# An antibody Fv against a Desertifilum DUF4327 protein

The target is a DUF4327 domain-containing protein from Desertifilum.

Target sequence: MSQQVIHPMVKLQRQVQSLVDSKAIKPNDSIWKIALLYGDDWPRWKQELLAYEFTMQDPVGDLLAVEAWDDE

Starting Fv, numbered sequentially along each chain: VH: EVQLLESGGGLVQPGGSLRLSCAASGFTLKKYGMAWVRQAPGKGLEWVSLLRGTVDRPYYADSVKGRFTISRDNSKNTLFLQMNRLRVEDTAVYFCVRGRRRASPVFYLWGRGTLVTVSS VL: DIQMTQSPSTLSASVGDRVTMTCRASQTIDDLLAWYQQKPGKAPKLLIYQASILASGIPSRFSGSGSGTEFTLTISSLQPDDVATYYCQQAFDGYTFGLGTKVEIK

A model of the two together, with the target as the first chain:
């Protein structure tokens, strides 16, 4: 069964998971740490994370643990 | 109409327990971040606990960790706060609060509050 | 914990005055600051989030500014309906509130 649409937050999760897999960050690192790694792209990802009520000191693992993103 | 209605407050002795309930109507509670915020008489606001809509990992203020438990029953559209080993300093009005979807982490919709008095 | 310091604790002004109150964080909170209005016997109401974004249904005489550690709430022309206590709240690490600024009319 093919995927119809990739949610932007699923794309972010995959990127962040890749950073964890490569050991650039750890699951217990804060979301604020990925701001340093995303540079000019960070303002866009910050707004998405805030829209889903993440704080900057939440661990990256909380982001990776989300199983479904609801846009309603 | 969108509403939050708290219940379960009352008078309890130090060391006792209470369970607060917050019935949500007009929206699906699971979809939102939910929180408890308290206000001691004549004092300011203090956040107590939070559950996000995206992840069921609870957060607690240091003053209540290990004593309070936030939870929700999505089939009843109800948020709970189990309060154990209550202290006099837990005396406050407890507000049930809902976040705002597609916005920063803010306390947007507030209930009327329920009074908890911890006294001998 | 991030400490939030509000000043002044009480502010008296006349109807029509421009009033300004401040909120200072003990460390950077980026722009992750909200302002709430609370009238006696009522639940708080969200006014401003992300330092400067006006919440839906809030009059345009309210405005917010700042980032990092220093933030300001301004009421451009104080109205009787604005008599209340105003709280700031950071959402960078936890959800700490300031102690409030009580606004009164002379």
């Amino acid at each position: 069964m093919s995927q119809q649409v990739i949610h932007p937050m699923v794309k972010l999760q995959r990127q962040v998971q890749s950073l964890v897999d490569s050991k650039a960050i750890k699951p217990n690192d804060s979301i604020w740490k990925i701001a340093l790694l995303y540079g000019d792209d960070w303002p866009r990802w910050k707004q998405e994370l805030l829209a889903y009520e993440f704080t900057m000191q939440d661990p990256v693992g909380d982001l990776l643990a989300v199983e479904a993103w609801d846009d309603e | 109409e969108v509403q939050l209605l708290e219940s379960g407050g009352g008078l309890v002795q130090p060391g006792g327990s209470l369970r607060l309930s917050c019935a949500a109507s007009g929206f699906t509670l699971k979809k939102y971040g939910m929180a408890w915020v308290r206000q001691a008489p004549g004092k300011g606001l203090e956040w107590v606990s939070l559950l996000r809509g995206t992840v069921d990992r609870p957060y607690y203020a240091d003053s209540v960790k290990g004593r309070f438990t936030i939870s929700r029953d999505n089939s009843k559209n109800t948020l709970f706060l189990q309060m154990n080993r209550l202290r006099v300093e837990d005396t406050a009005v407890y507000f049930c609060v809902r976040g705002r979807r597609r916005a920063s982490p803010v306390f947007y919709l507030w209930g009327r509050g329920t009074l908890v008095t911890v006294s001998s | 914990d991030i400490q939030m310091t509000q000043s002044p604790s009480t502010l008296s002004a006349s109807v029509g005055d421009r009033v300004t109150m401040t909120c200072r964080a003990s460390q950077t909170i980026d722009d992750l600051l909200a302002w709430y209005q609370q009238k006696p016997g009522k639940a708080p109401k969200l006014l401003i989030y992300q330092a400067s974004i006006l919440a839906s249904g809030i009059p345009s005489r309210f405005s917010g500014s700042g980032s990092g550690t220093e933030f300001t709430l301004t009421i451009s022309s104080l109205q009787p309906d604005d008599v209340a206590t105003y709280y700031c709240q950071q959402a960078f690490d936890g959800y700490t509130f300031g102690l409030g600024t009580k606004v009164e009319i002379k």

All structures and binding outcomes here come from prediction, and none has been measured.

## The contacts with target Asp62, Trp32 and Tyr52

Mutant 1 swaps VH Tyr59 to Pro, VH Ala103 to Ser and VL Asp30 to Ile. Tyr59 hydrogen-bonds to target Asp58 and Asp62, Ala103 grazes target Leu50 and Ala51, and Asp30 lies against target Trp32 while pairing with Lys46. Predicted binding is weaker than for the starting design, which remains the reference. No reliable complex emerges. Lost polar contacts could be responsible, but the swaps cannot be separated.

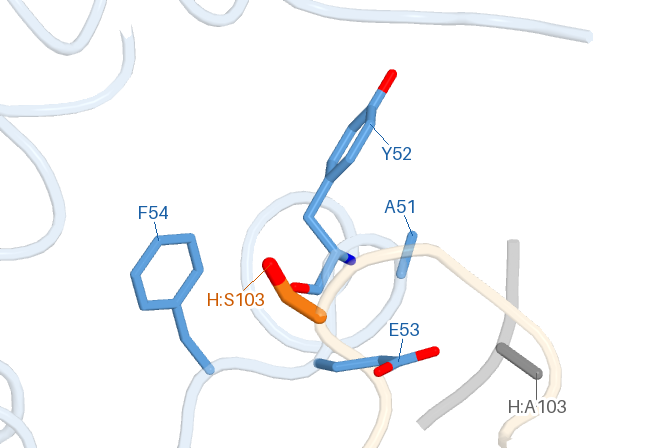
VH Ala103 to Ser, overlaid on the reference pose, with the old side chain gray, the new one orange, and target Ala51, Tyr52, Glu53 and Phe54 blue. Dashes in these pictures mark polar contacts in a single prediction; the discussion ignores those that don't recur across predictions.

Mutant 2 changes VL Phe92 to Leu. The phenylalanine rests against target Trp32, Met56 and Gln57, with backbone hydrogen bonds to the latter two. This mutant ranks worse. Its placement is uncertain, but leucine probably covers this patch less well than a broad aromatic ring.

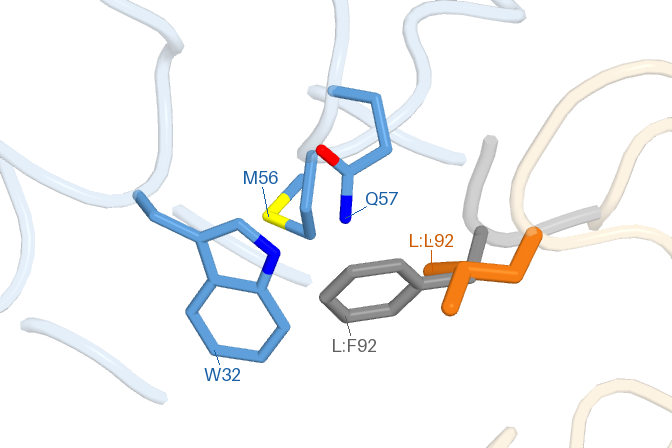
VL Phe92 to Leu beside target Trp32, Met56 and Gln57.

Mutant 3 combines VH Arg52 to Pro, VH Tyr59 to Leu and VL Leu32 to Gln. Arg52 bonds to the target Glu53 backbone, touches Glu53 and Phe54, and forms salt bridges with Asp58 and Asp62, the partners of VH Tyr59. Leu32 contacts target Leu50. The combination is computed to be unfavorable and yields no dependable pose. Neither new VH side chain can donate a hydrogen bond, a plausible cost beside these acids.

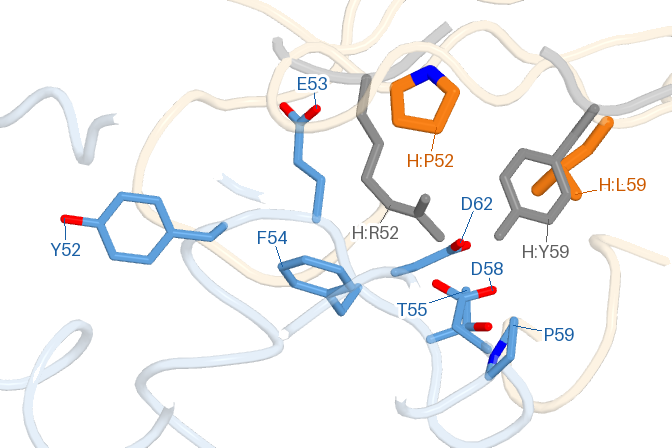
VH Arg52 to Pro and Tyr59 to Leu near target Glu53, Phe54, Asp58 and Asp62.

Mutant 4 takes VH Arg102 to Ile and VL Asp30 to Glu. Arg102 hydrogen-bonds to target Tyr52 and the Ala51 backbone and pairs with Asp71; Asp30 meets target Trp32 and Lys46. A weaker binder is expected. The geometry is unresolved, though glutamate keeps its charge, making the missing arginine a reasonable suspect.

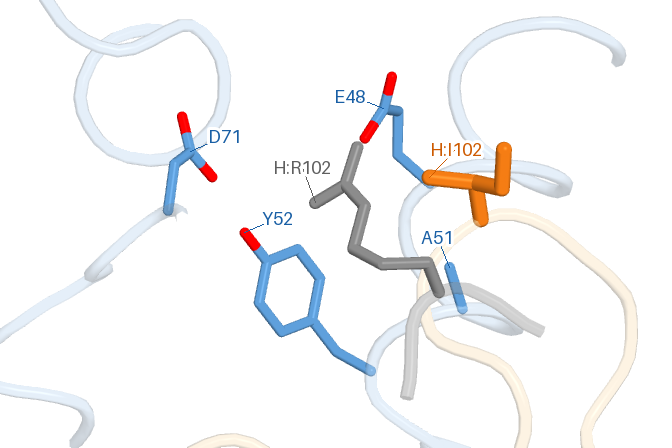
VH Arg102 to Ile with target Glu48, Ala51, Tyr52 and Asp71.

Mutant 5 swaps only VH Ala103 to Arg, at a position that brushes target Leu50 and Ala51. The modelled interaction gets weaker. There is no trustworthy structure to explain it; a long, charged side chain may simply fit this part of CDR-H3 poorly.

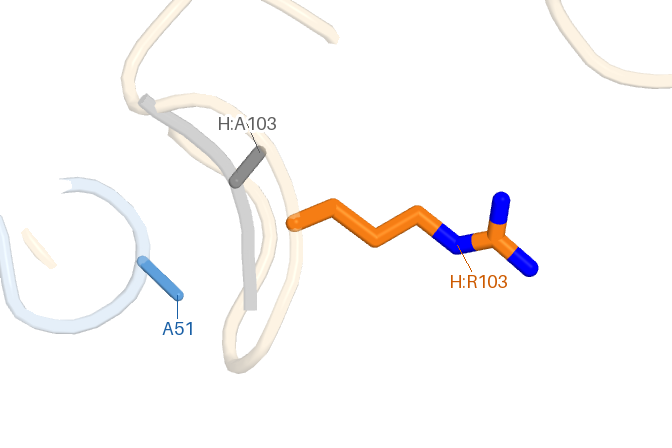
VH Ala103 to Arg next to target Ala51.

Mutant 6 pairs VH Ser104 to Leu with VL Asp93 to His. The old residues touch target Leu50 and Gln57, respectively. The pair ranks worse, and without a settled pose the cause stays open.

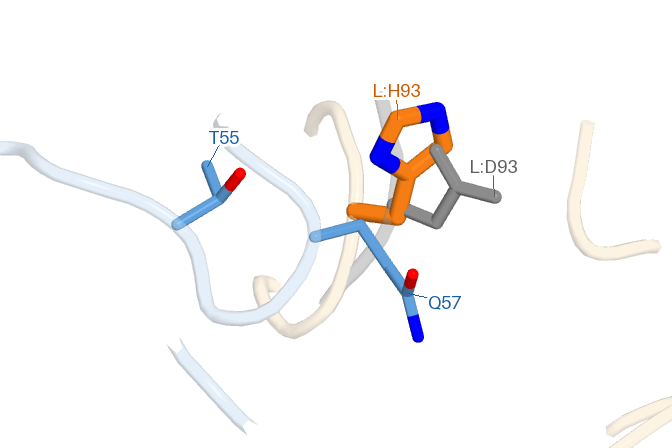
VL Asp93 to His near target Thr55 and Gln57.

Mutant 7 changes VH Arg102 to Trp and VL Leu32 to Ile. The arginine engages target Ala51, Tyr52 and Asp71, and the leucine leans on target Leu50. Predicted binding weakens, and the Fv cannot be placed with confidence. Tryptophan offers bulk but cannot replace a salt bridge, which may contribute.

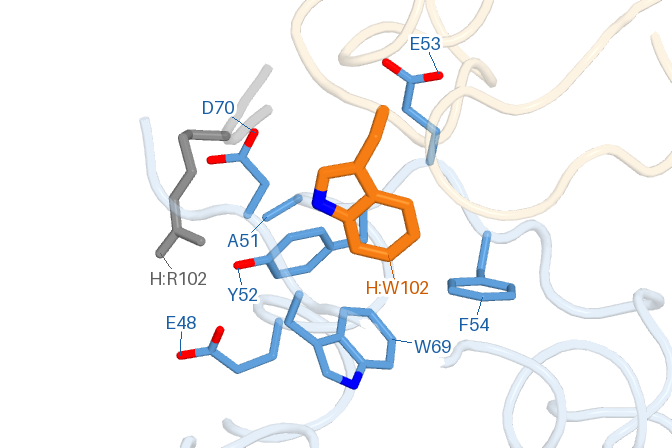
VH Arg102 to Trp, overlaid on the reference pose, among target Glu48, Ala51, Tyr52, Trp69 and Asp70.

Mutant 8 carries VH Tyr59 to Phe and VL Asp30 to Gln. Tyr59 bonds to target Asp58 and Asp62, while Asp30 contacts target Trp32 and Lys46. These modest swaps are computed to be unfavorable, so the starting design is still the reference. The new contacts are uncertain, but the result suggests that the hydroxyl, the negative charge or both matter.

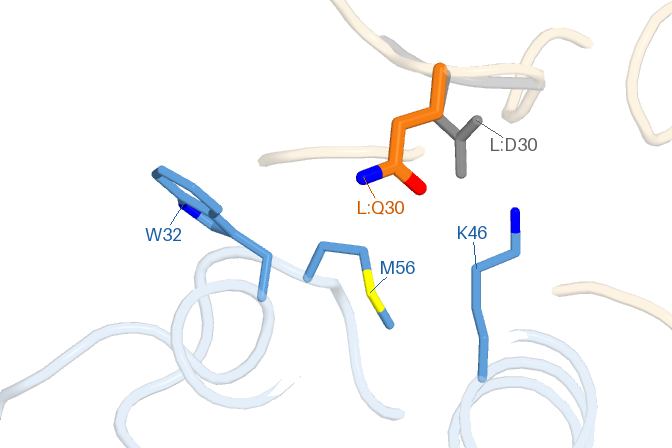
VL Asp30 to Gln with target Trp32, Lys46 and Met56.

## CDR-H1 and CDR-H2 around target Glu53

Mutant 9 swaps VH Gly33 to Leu and VH Arg52 to Asn. Gly33 bonds through its backbone to target Glu53; Arg52 reaches target Glu53, Phe54, Asp58 and Asp62. The modelled interaction gets stronger, and this becomes the reference. Leu33 keeps the backbone bond and adds packing against target Glu53. Asn52 retains only the bond to that residue's backbone. Elsewhere, VH Arg102 loses its bridge to target Asp71 and VH Pro105 leaves target Leu50. A closer fit around Glu53 may outweigh these losses, though neither swap can be credited alone.

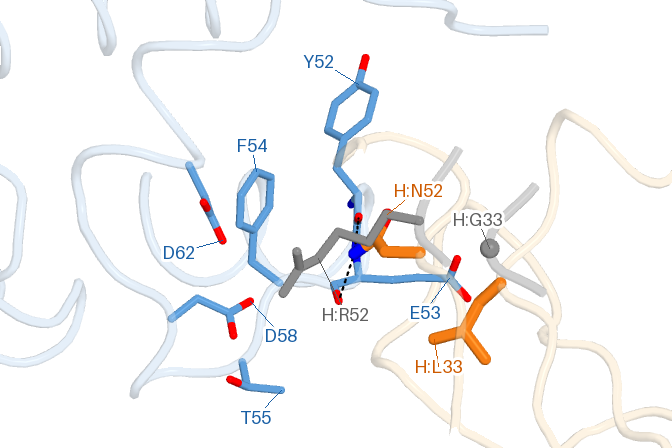
VH Arg52 to Asn and Gly33 to Leu around target Glu53, Phe54, Asp58 and Asp62.

Mutant 10 changes VH Asn52 to Lys, replacing a residue whose contact is the hydrogen bond to the target Glu53 backbone. Predicted binding is stronger, and the swap is carried forward. Lysine preserves that bond, lies along Glu53 and restores a salt bridge to target Asp58. The backbones of VH Gly53 and Thr54 now also bond to target Glu53, while VH Arg102 trades backbone contacts for a bond to target Tyr52. Lysine's reach and charge likely suit this acidic site.

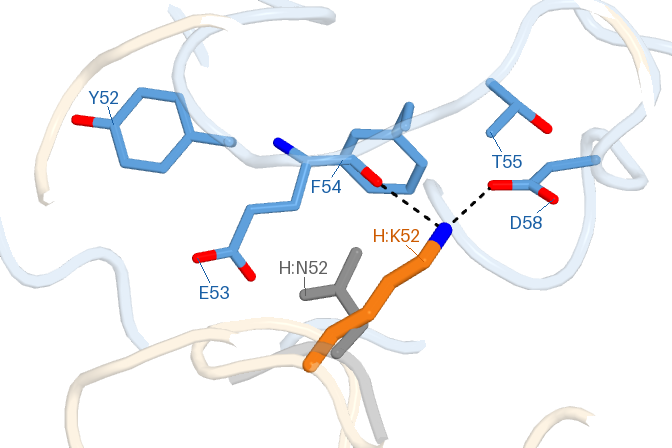
VH Asn52 to Lys with target Glu53, Phe54 and Asp58.

Mutant 11 combines VH Gly53 to Ser, VL Ala91 to Gly and VL Asp93 to Ser. Gly53 makes a backbone bond to target Glu53, Ala91 skims target Thr55, and Asp93 rests on target Gln57. It ranks better and takes over as the reference. Ser53 adds a side-chain hydrogen bond to target Glu53, while both VL positions keep their contacts. VH Lys31 gains a bond to the target Glu72 backbone, and VH Thr54 loses packing with target Val66 and Trp69. The Ser53 hydroxyl is a plausible explanation, but it is not tested alone.

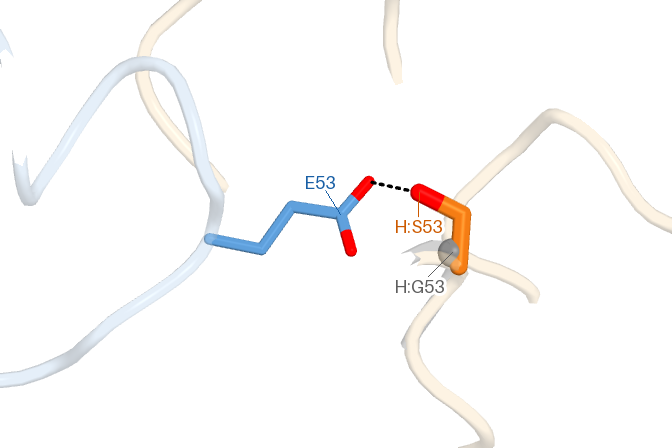
VH Gly53 to Ser beside target Glu53.

## CDR-H3, CDR-L3 and their neighbors

Mutant 12 takes VH Tyr59 to Thr, VH Pro105 to Ile and VL Ser93 to Thr. In this reference, Tyr59 bonds to target Asp62, Pro105 sits against target Leu50 and Glu53, and Ser93 touches target Gln57. Predicted binding is far weaker. Thr59 makes no lasting contact, Ile105 keeps only target Glu53, and Thr93 still meets target Gln57. VH Lys52 also loses its bond to the target backbone. Shortening residue 59 and removing proline's constraint may together unsettle the interface.

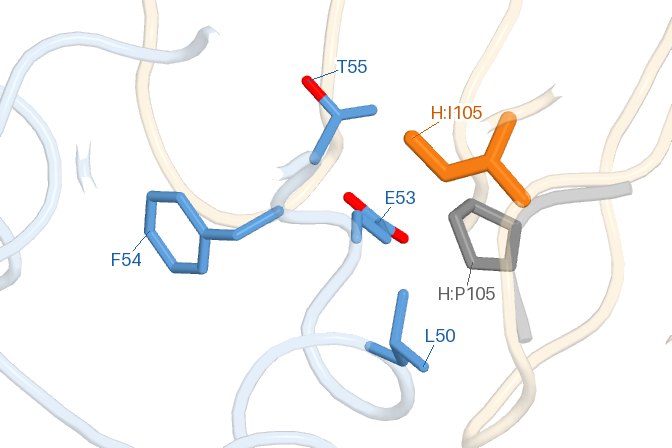
VH Pro105 to Ile near target Leu50, Glu53, Phe54 and Thr55.

Mutant 13 swaps VH Tyr32 to Trp and VH Arg102 to Thr. Tyr32 hardly reaches target Glu53, whereas Arg102 packs against and bonds to target Tyr52 and again pairs with Asp71. The mutant is expected to be a weaker binder. Trp32 stays marginal, and Thr102 merely grazes target Gln47. The likely problem is that the arginine's contacts vanish with nothing to replace them.

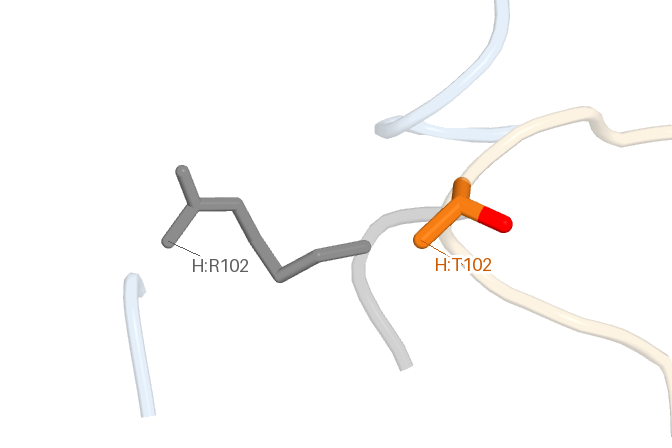
VH Arg102 to Thr, with the reference overlaid on the new pose and no target residue near enough to draw.

Mutant 14 changes VH Leu33 to His and VH Arg102 to Lys. Leu33 holds target Glu53 by packing and a backbone bond; Arg102 links target Tyr52 and Asp71. The modelled interaction gets much weaker. His33 still touches target Glu53, but both it and VH Ser53 lose their backbone bonds to that residue. Lys102 has only a backbone bond to target Ala51. Disturbing both sites probably costs more than the contacts gained nearby repay.

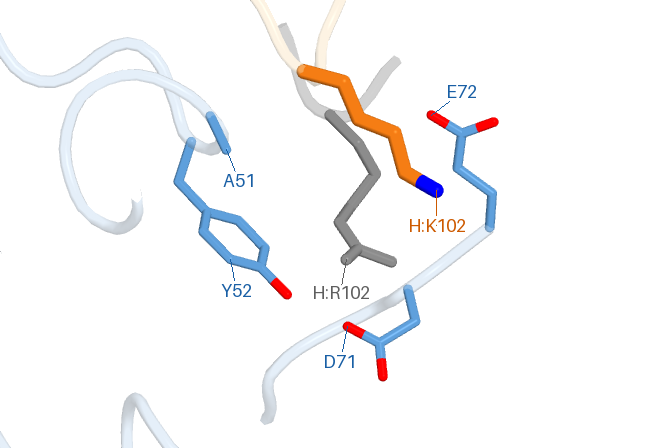
VH Arg102 to Lys with target Ala51, Tyr52, Asp71 and Glu72.

Mutant 15 swaps VL Gly91 to Glu, where glycine has only a glancing contact with target Thr55. Predicted binding is essentially unchanged, and the reference keeps glycine. Glutamate is just as peripheral, which may explain the tolerance, although VL Leu32 picks up contact with target Lys46.

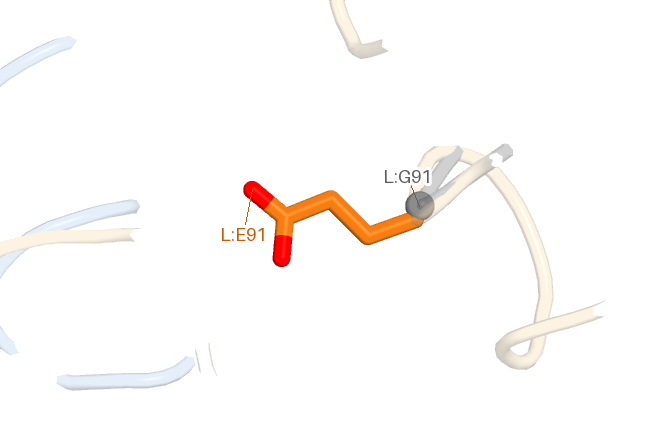
VL Gly91 to Glu, with no target residue close enough to show.

Mutant 16 combines VH Val55 to Leu, VH Ala103 to Gly and VL Phe92 to Leu. Val55 touches target Phe54 and Asp62, Ala103 brushes target Leu50 and Ala51, and Phe92 covers target Trp32, Met56 and Gln57. The set is computed to be unfavorable. Leu55 exchanges target Phe54 for Ala65 and Val66, and Gly103 remains marginal. Leu92 loses both packing and backbone bonding with target Gln57. Since that swap also ranks worse alone in mutant 2, it probably contributes here.

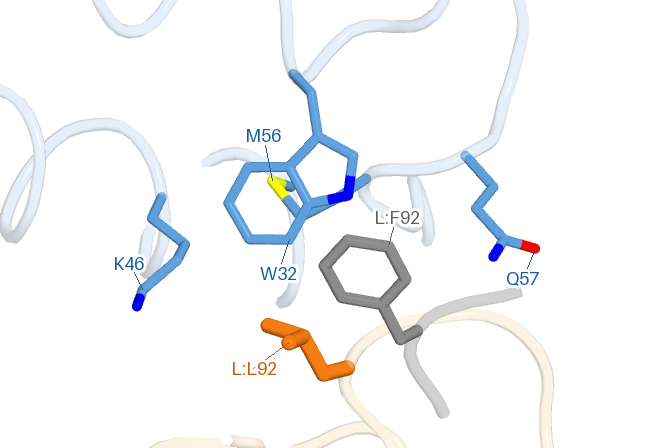
VL Phe92 to Leu among target Trp32, Lys46, Met56 and Gln57.

Mutant 17 pairs VH Arg102 to Lys with VH Ser104 to Leu. Arg102 engages target Tyr52 and Asp71, while Ser104 now scarcely meets target Leu50. The result ranks worse. Leu104 does settle against target Leu50, and VL Gln50 gains a bond to target Gln47, but Lys102 only skims the arginine's partners. Positive charge alone seems insufficient here; arginine's flat guanidinium group may be better able to pack and hydrogen-bond at once.

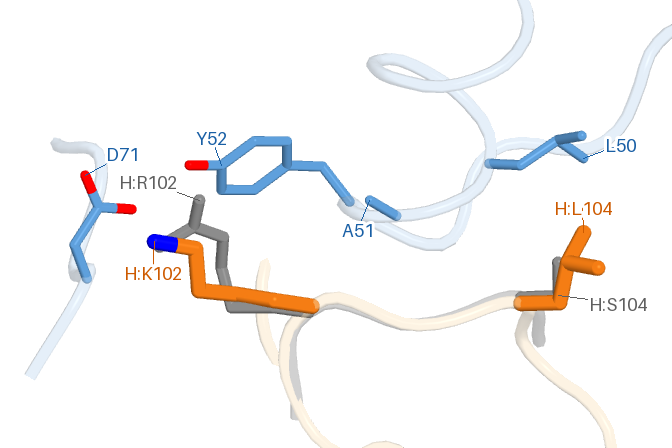
VH Arg102 to Lys and Ser104 to Leu beside target Leu50, Ala51, Tyr52 and Asp71.

Mutant 18 changes VH Pro105 to Leu, replacing the ring that lies against target Leu50 and Glu53. A weaker binder is predicted. Leucine keeps target Glu53 but touches Thr55 instead of Leu50, and VH Lys31 loses its bond to target Glu72. Isoleucine also gives up target Leu50 in mutant 12, so proline may hold the loop in a shape that larger aliphatic residues do not reproduce.

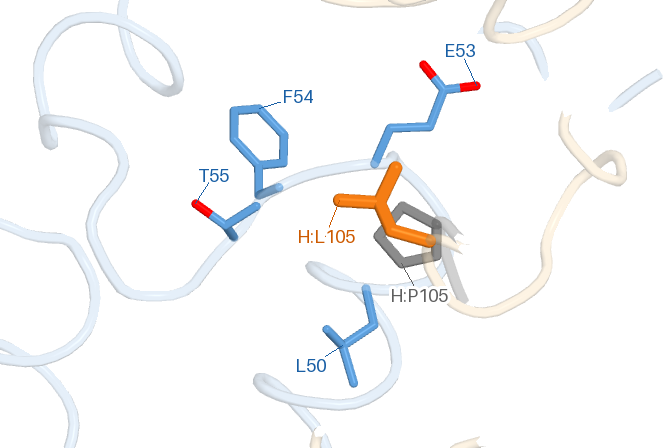
VH Pro105 to Leu with target Leu50, Glu53, Phe54 and Thr55.

## The whole interface

The best design is mutant 11, which ranks far better than the start and has a confidently predicted interface. It carries VH Gly33 to Leu, Arg52 to Lys and Gly53 to Ser, plus VL Ala91 to Gly and Asp93 to Ser.

Final Fv: VH: EVQLLESGGGLVQPGGSLRLSCAASGFTLKKYLMAWVRQAPGKGLEWVSLLKSTVDRPYYADSVKGRFTISRDNSKNTLFLQMNRLRVEDTAVYFCVRGRRRASPVFYLWGRGTLVTVSS VL: DIQMTQSPSTLSASVGDRVTMTCRASQTIDDLLAWYQQKPGKAPKLLIYQASILASGIPSRFSGSGSGTEFTLTISSLQPDDVATYYCQQGFSGYTFGLGTKVEIK

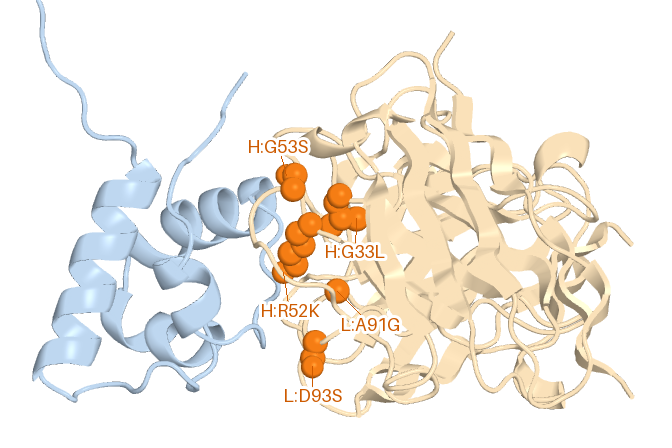
The final complex, with the target pale blue, the binder pale orange and side chains that differ from the start as orange spheres.

The predictions favor a binder that surrounds target Glu53 with packing and hydrogen bonds: leucine at VH 33, a small hydroxyl side chain at VH 53, and lysine at VH 52, which also reaches target Asp58. Only the lysine's advantage, over asparagine, is isolated by a single swap.

The favored design meets the other acids with cations and donors: VH Lys31 and Arg101 at target Asp70, VH Arg57 and Tyr59 at target Asp62, and VH Arg102 at target Asp71 and neighboring Tyr52. VL Asp30 and Asp31 answer target Lys46. For packing, the predictions prefer an aromatic ring at VL 92 and proline at VH 105.

They argue against leucine at either of those two positions and against arginine at VH 103. Every replacement of VH Tyr59, VH Arg102 or VL Asp30 also ranks worse, though always alongside other swaps, so even conservative changes there are best treated with caution.